Nanobody designs against a Chloriridovirus SPX domain-containing protein

The target is an SPX domain-containing protein from Chloriridovirus, possibly just one domain of it: MNNSSYKKDSLFFTYSLNPNFIEENELESKLDMLYHKYEQLQLLYYSMYIESFSNLDLSDRSITYIHLYNNFKCVCRLLNQIKNLVNTNQKTPMLGVNEIKLLIGYSDIKNFLDKNDLYPIIESNYS

The starting binder is a nanobody (VHH), numbered sequentially along its chain: EVQLVESGGGVVQPGGSLRLSCVASRIIPRLELVAWYRQTPGNQRDWLATIALDDLKMYADSVKGRFTVSRDNAKNTVYLQMNSLRPEDTALYYCRDLKNKYWGQGTLVTVSS

In silico complex, binder last:
């Protein structure tokens, strides 16, 4: 039984552009390259998940494959939200802490966000 | 029009090597995610290996260490290098574009003493 049910609030985050942001010419191109990489990973692990039901070499790994597929699917969705931010200057939808941790858990994504001063801002600051 | 063409199959002795090629037509301007399969009569196709655009590679345990997948993006081609071939590797070998879901027509590999 979990006695930690007294959580006060869940933290939510958004990405938005700084008013002084100066867009680099290759920003969208770099973001498209990141998106394509993680889209391929998503498709790879979905294909491995499907194969795990008919291939004895893979049958004991199906849970790992679907977990990785779901993670990369989420990364692709988040990168697309960052792309929409860059293209439209509209802040992203609200993101939970686990989505932020997932996104910055990949070093190439974290480095891209850091280089372009794209940091999550706590939504509770906008009350 | 045929979208994927496998080639390089043939007859080899046990312990020999072959390199298979999977070439995309211009309807597929860039192969991104490609898998190799093989099939013997009366059986389902068995997955062997997959290669993504950034050289991410995965192999079935039955071929790991003997088979290597690679790509040449300038030629829009994916390769399967098969070493230390055994009679049980005798099969019809297929490539598949996993993104666009195209199959090739297959190339036959026969390993016999």
């Amino acid at each position: 039984m979990n006695n930690s049910s007294y959580k006060k609030d869940s933290l939510f985050f958004t990405y938005s552009l700084n008013p002084n942001f100066i867009e680099e010419n290759e920003l969208e191109s770099k973001l498209d390259m990141l998106y394509h990489k993680y889209e391929q990973l998503q498709l790879l692990y979905y294909s491995m998940y499907i194969e795990s039901f008919s291939n004895l070499d893979l049958s004991d790994r199906s849970i790992t494959y679907i977990h990785l597929y779901n993670n990369f699917k989420c990364v692709c969705r988040l990168l697309n939200q960052i792309k929409n931010l860059v293209n439209t200057n509209q802040k992203t939808p609200m993101l939970g802490v686990n989505e932020i941790k997932l996104l910055i858990g990949y070093s190439d994504i974290k480095n891209f966000l850091d280089k372009n001063d794209l940091y999550p801002i706590i939504e509770s600051n906008y009350s | 029009e045929v979208q994927l063409v496998e080639s390089g199959g043939g007859v080899v002795q046990p312990g020999g090597s072959l390199r298979l090629s999977c070439v995309a037509s211009r309807i597929i301007p860039r192969l991104e995610l490609v898998a190799w399969y093989r099939q013997t009569p009366g059986n389902q196709r068995d997955w062997l290996a997959t290669i993504a655009l950034d050289d991410l590679k995965m192999y079935a345990d039955s071929v790991k260490g003997r088979f290597t997948v690679s790509r040449d993006n300038a030629k829009n081609t994916v390769y399967l290098q098969m070493n230390s071939l055994r009679p049980e590797d005798t099969a019809l070998y297929y490539c598949r574009d996993l993104k666009n879901k195209y199959w090739g027509q297959g190339t036959l590999v026969t390993v016999s003493s």

All structures and binding effects described here are computed, and none has been measured.

It would seem from the prediction that Y59F, in the binder's CDR2, leaves affinity for the target about where it was. The mutation removes a hydroxyl and keeps the aromatic ring. Neither the starting binder nor this design can be placed on the target with confidence, so there are no contacts to compare. The starting sequence remains the running best.

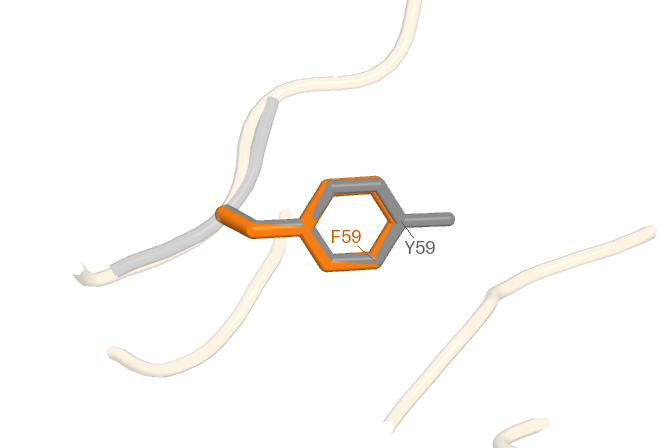
Y59F, with the old binder laid onto the new pose and no target residue near enough to draw; close-ups show the old side chain in gray, the new one in orange and target residues in blue. Each close-up shows one of several predicted models, with close polar atoms joined by dashes; only those that persist from model to model count as bonds in the text.

L33G, applied to CDR1, yields a binder predicted to hold the target more loosely than the running best. Glycine gives up the whole hydrophobic side chain and makes the backbone more flexible. Either could be costly, but the binding position is still uncertain, and the mutation is dropped.

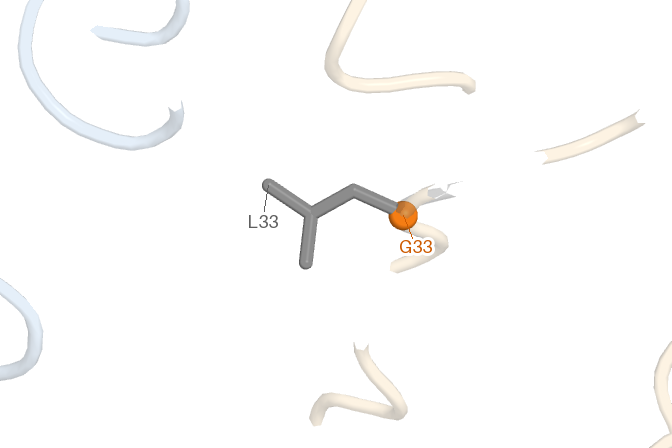
L33G, with the old binder laid onto the new pose and no target residue in range.

The next design is L56M/L98Y, and the predicted call is reduced binding. A CDR2 leucine becomes a more flexible methionine, and a CDR3 leucine becomes a larger aromatic residue. No reliable pose emerges to show which matters, and neither is kept.

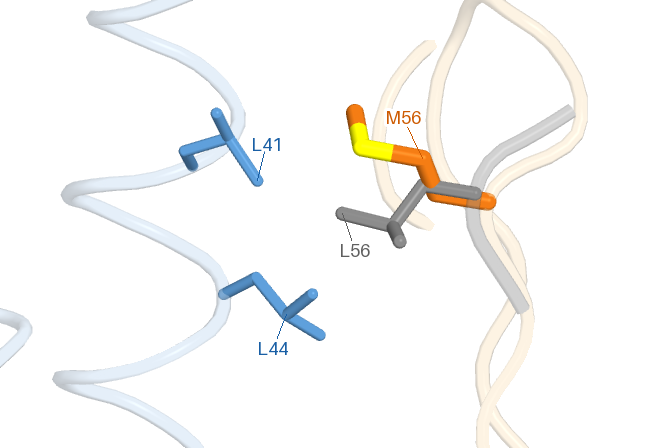
L56M, with target L41 and L44.

The binder is altered by T50L/A52D, both in CDR2, and its modelled grip on the target loosens. The pair replaces two small side chains with a bulkier hydrophobic one and a charged one. With no dependable model of the complex, the loss cannot be traced to either, and the running best stands.

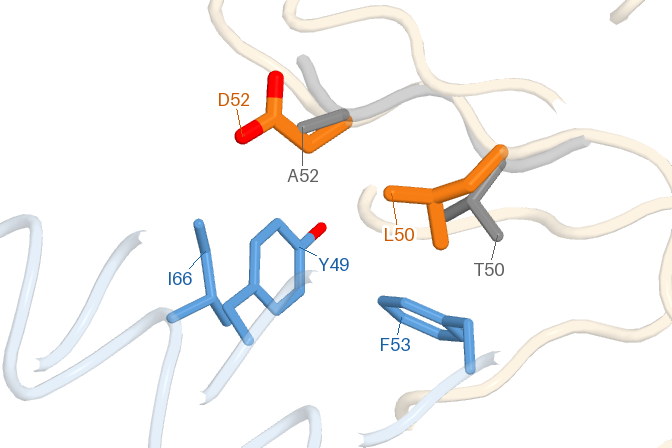
T50L/A52D, with the old binder laid onto the new pose, near target Y49, F53 and I66.

L53V, in CDR2, would seem to leave predicted affinity roughly unchanged. Valine is shorter than leucine but similarly hydrophobic. As the binder has no settled position either way, the tie says little about what this site prefers, and L53 stays.

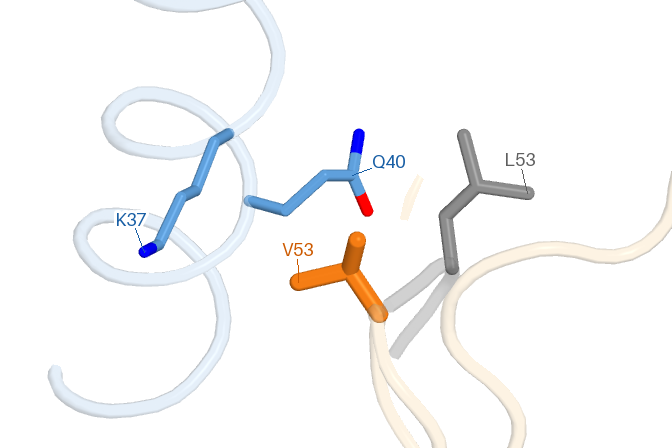
L53V, with target K37 and Q40.

Applying L53F/M58V to CDR2 yields a looser binder in the prediction. Position 53 gains an aromatic ring, while position 58 trades a long, flexible side chain for a short, branched one. The docking remains unresolved, so contacts offer no explanation. The pair is set aside.

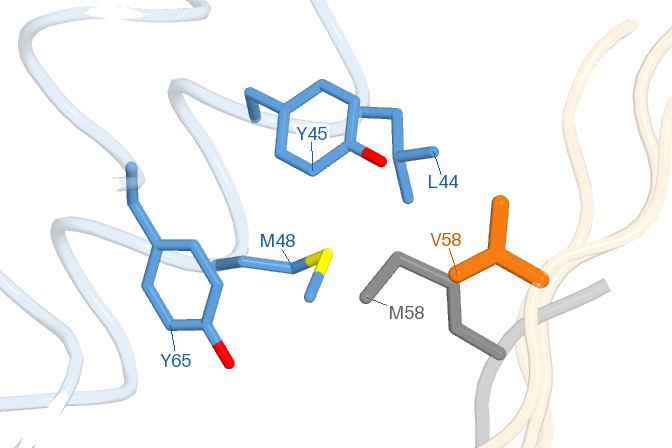
M58V, with target L44, Y45, M48 and Y65.

For L33S, the predicted call is weaker binding. This CDR1 position has now fared worse with both glycine and serine, which suggests that leucine's size or hydrophobicity is useful. There is no trustworthy pose to confirm that reading. The running best keeps L33.

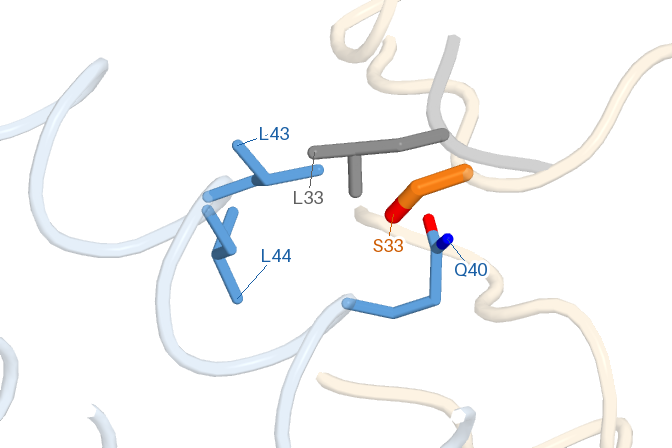
L33S, with target Q40, L43 and L44.

L53F/L56Y alters two CDR2 leucines, and the binder's computed grip slackens. Both become aromatic, adding bulk to a short loop. L53F has now appeared in two weaker designs, but never alone, so it cannot be singled out. This design also lacks a convincing position on the target and is not carried forward.

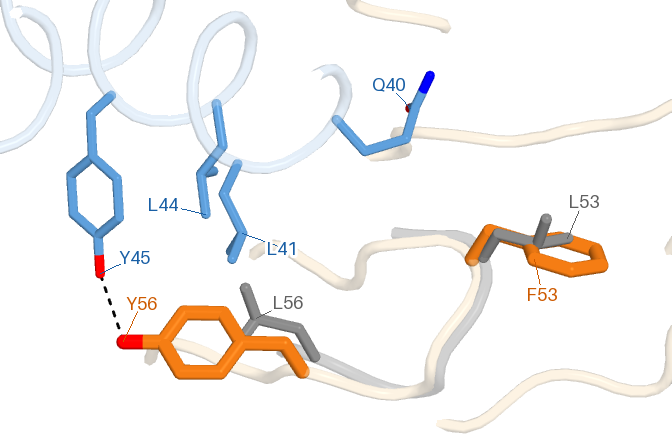
L53F/L56Y, with target Q40, L41, L44 and Y45.

It would seem that V34T/K101G leaves predicted affinity lower. The first mutation adds a hydroxyl in CDR1 with little change of shape, and the second removes a long, positive side chain from CDR3. The models again fail to settle on a binding site, leaving the cause open. The starting sequence is still the running best.

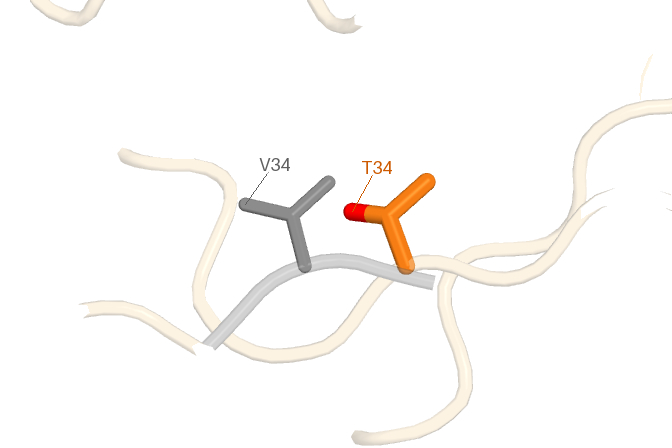
V34T, with no target residue close enough to draw.

D54H/L98Y, applied to CDR2 and CDR3, yields a much tighter predicted binder. Where there was no reliable pose, the nanobody now sits against a helical stretch of the target. Binder H54 hydrogen bonds to target H36 and lies against H36, K37 and Q40. Binder Y98 rests on target S47 and hydrogen bonds to E51.

Histidine reaches farther than aspartate and offers a broad face for packing, which may suit this polar patch. Both new residues make contacts, however, so this design alone cannot divide the credit. It becomes the running best.

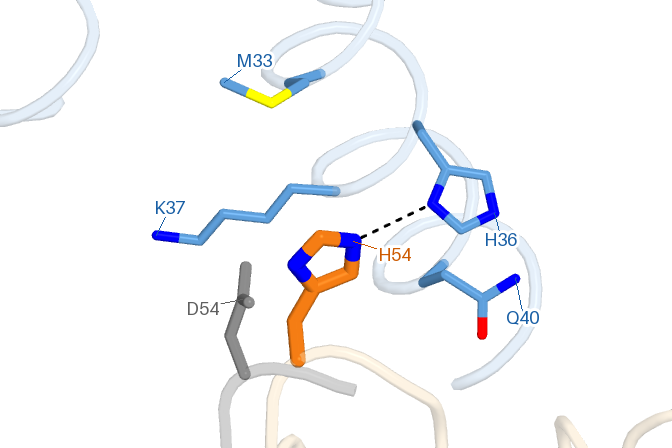
D54H, with target M33, H36, K37 and Q40.

The next design reverses one of those mutations with Y98L, and the predicted call is enhanced binding. The tyrosine's packing on target S47 and its hydrogen bond to E51 give way to a leucine that only grazes S47. The contacts do not explain the gain, and they show that an extra hydrogen bond need not make a better design.

This binder differs from the starting sequence only by D54H, so that mutation is enough to account for the earlier improvement. It takes over as the running best.

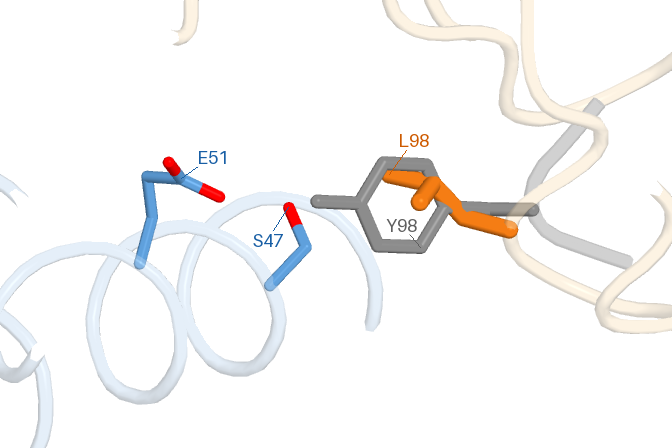
Y98L, with target S47 and E51.

The binder is altered by L53Q/H54E in CDR2, and its predicted grip tightens. L53 lay against target H36 and Q40, with a backbone hydrogen bond to Q40. Q53 keeps that bond and the packing on Q40 but leaves H36. E54 does what the histidine did, hydrogen bonding to target H36 and nestling against H36, K37 and Q40. Elsewhere, binder M58 gains contact with target Y45, and binder A52 loses contact with Q40.

Glutamine may suit these polar surroundings better than leucine, and glutamate may benefit from the positive K37 nearby, though the two effects are not separated. Charge alone cannot explain position 54, because the starting aspartate is negative too. Reach is the more plausible thing that histidine and glutamate share. Both mutations enter the running best.

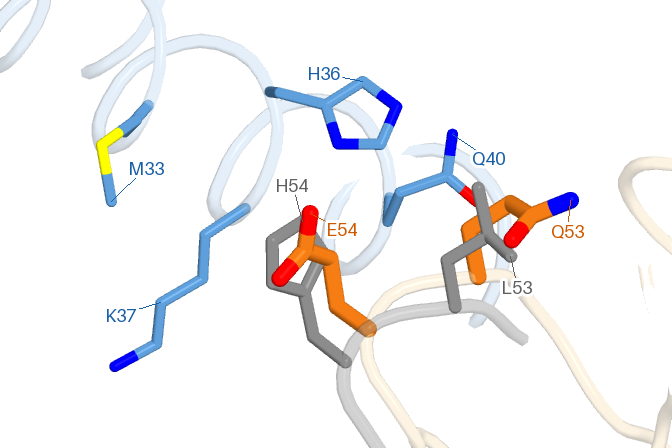
L53Q/H54E, with target M33, H36, K37 and Q40.

It would seem that L56Q/L98H leaves predicted affinity far lower. The binder adopts a different pose. L56 in CDR2 was seated on target Q40 and L41, whereas Q56 only brushes target Y46. In CDR3, position 98 trades its light touch on S47 for packing on target F53 and S59 and a hydrogen bond to S62.

Losing a hydrophobic partner for target L41 could have unseated the binder, although the histidine may contribute as well. The new contacts evidently do not compensate, and the design is dropped.

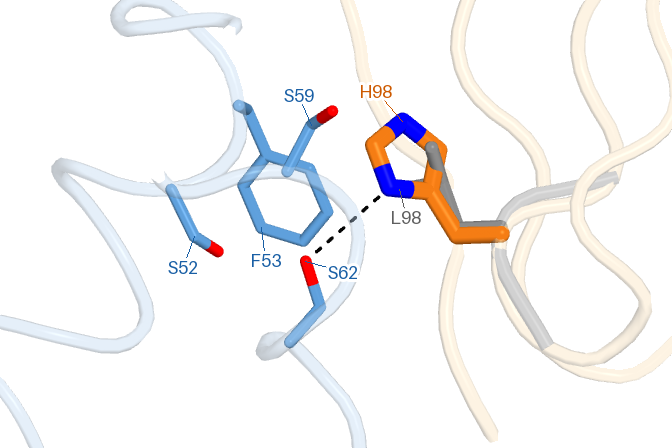
L98H, with the old binder laid onto the new pose, near target S52, F53, S59 and S62.

L56G, applied on its own, yields a far looser binder in the prediction. The leucine that covered target Q40 and L41 is gone, and the complex can no longer be modelled with confidence. This single mutation shows that position 56 matters. The likely reason is lost hydrophobic packing, perhaps with added flexibility in CDR2. L56 is retained.

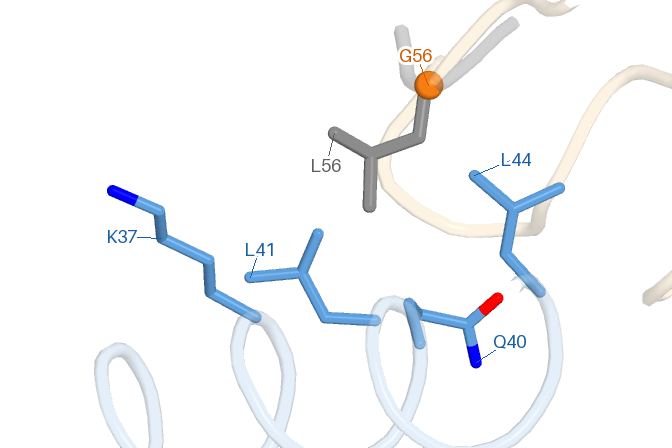
L56G, laid onto the earlier design's pose, with target K37, Q40, L41 and L44.

For L56R/L98E, the predicted call is sharply reduced binding. Charged residues replace the leucine on target Q40 and L41 and the leucine at the edge of S47, and no dependable pose survives. Arginine would be a poor partner for L41, and glutamate might be repelled by target E51. Either could explain the loss, and neither is kept.

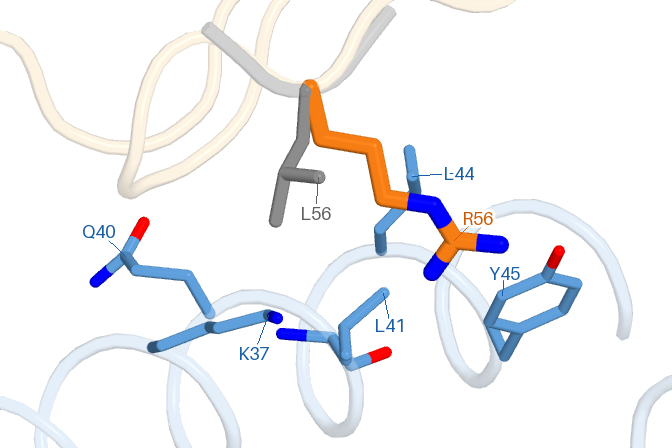
L56R, laid onto the earlier design's pose, with target K37, Q40, L41, L44 and Y45.

R30H/E32Y alters the binder's CDR1, and the modelled grip loosens greatly. Binder R30 only skimmed target H36, and binder E32 only skimmed Q40, yet the new design has no well-defined position. Such light contacts hardly explain so large a drop. The two rings may crowd the interface or reshape the loop. The running best is unchanged.

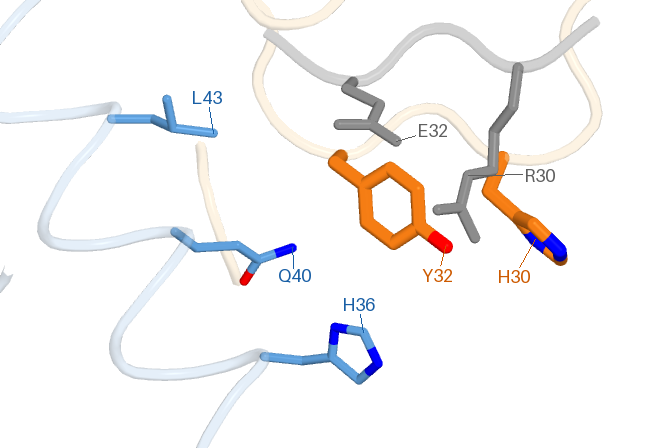
R30H/E32Y, with target H36, Q40 and L43.

K57R/M58L, in CDR2, would seem to leave computed affinity much lower. K57 had a glancing contact with target L44, and R57 has no consistent partner. M58 spanned target L44, Y45 and M48, while the leucine replacing it keeps L44 and Y45 but misses M48.

The rest of the interface shifts too. Binder Y37 and W47 lose their packing on target E51, and binder E54 loses its packing on Q40. Binder T50 picks up target M48 and binder R45 gains a backbone hydrogen bond with target N55, but binder D46 comes close to the like-charged target D57. Methionine's length and flexibility may help keep the binder in register, though K57R could share the blame. The pair is discarded.

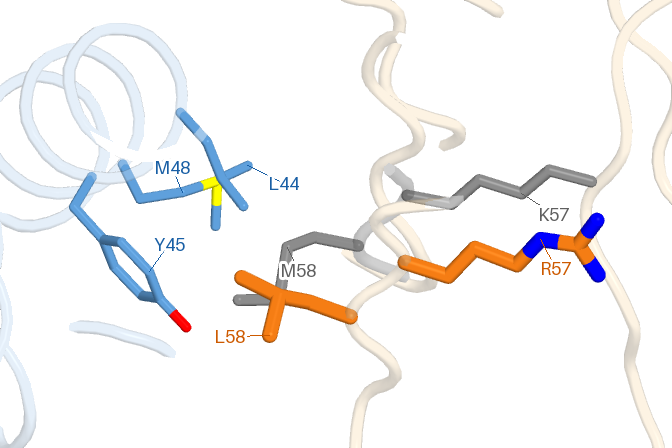
K57R/M58L, with target L44, Y45 and M48.

Applying K57W/M58I yields a binder expected to be far weaker than the running best. The light contact of K57 with target L44 and the packing of M58 on L44, Y45 and M48 give way to an uncertain pose. Isoleucine branches near the backbone and may fit where methionine lay no better than leucine or valine did. The bulky tryptophan is an equally possible cause. Neither mutation is adopted.

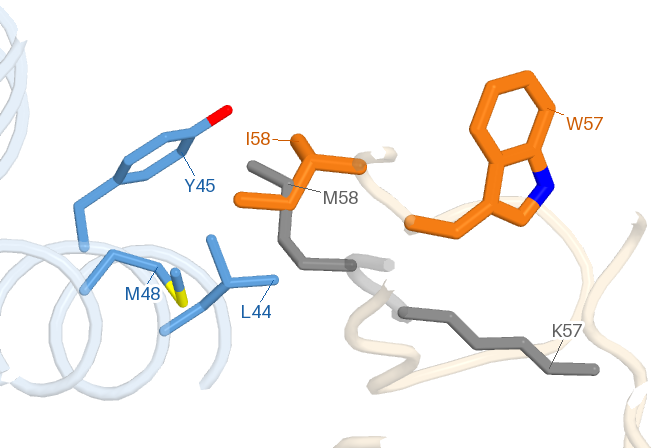
K57W/M58I, with target L44, Y45 and M48.

The next design is Q53H/E54S, and the predicted call is a large reduction in binding. Q53 held target Q40 through packing and a backbone hydrogen bond, while E54 bonded to H36 and lay against H36, K37 and Q40. With both replaced, the binder cannot be placed reliably. Serine, like the starting aspartate, may be too short to span this patch, but the effect of Q53H is not separated from it. Q53 and E54 stay.

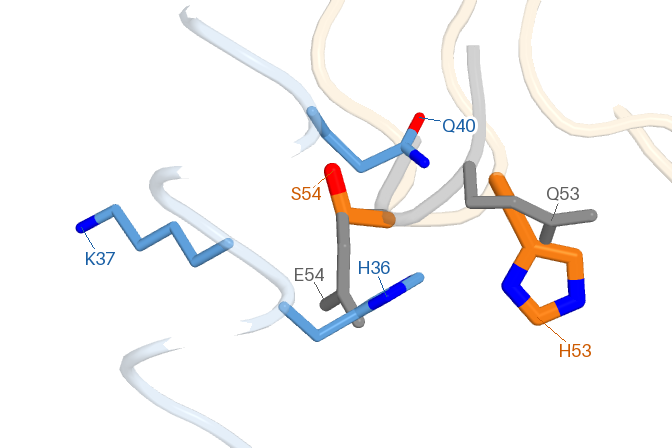
Q53H/E54S, with target H36, K37 and Q40.

The best design overall is the starting nanobody with L53Q/D54E. It is predicted to bind far better than the starting sequence, with an interface modelled at moderate confidence.

Its sequence is: EVQLVESGGGVVQPGGSLRLSCVASRIIPRLELVAWYRQTPGNQRDWLATIAQEDLKMYADSVKGRFTVSRDNAKNTVYLQMNSLRPEDTALYYCRDLKNKYWGQGTLVTVSS

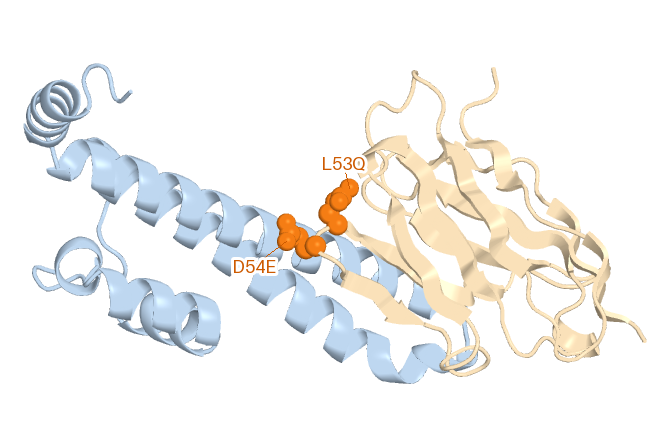
The whole final complex, with the target in pale blue, the binder in pale orange and the side chains that differ from the start as orange spheres.

The predictions favor a binder that lays CDR2 along the target's helical surface from H36 to M48, matching polar residues at one end and hydrophobic residues farther along. At the polar patch of target H36, K37 and Q40, binder position 54 appears to need a side chain with enough reach to pack and to hydrogen bond to H36. Histidine serves, and glutamate paired with Q53 does better. Position 53 makes a backbone hydrogen bond with target Q40 as either leucine or glutamine.

For the hydrophobic part, the models favor binder L56 against target Q40 and L41, and binder M58 across target L44, Y45 and M48. Binder L33 on target L43 and binder T50 on L44 complete the packing. The framework contributes as well, though these positions were never varied. Binder Y37 hydrogen bonds to target E51, binder W47 lies against target M48, E51 and L58, and binder D61 forms a salt bridge with target R61.

The clearest things to avoid, each supported by a single mutation, are glycine at 56, glycine or serine at 33, and tyrosine in place of leucine at 98, despite the hydrogen bond it offers. The predictions also disfavor polar or charged residues at 56 and 98, branched replacements for M58, short side chains at 54, and rings at 30 and 32, although that evidence comes largely from paired mutations and is less certain for any one position.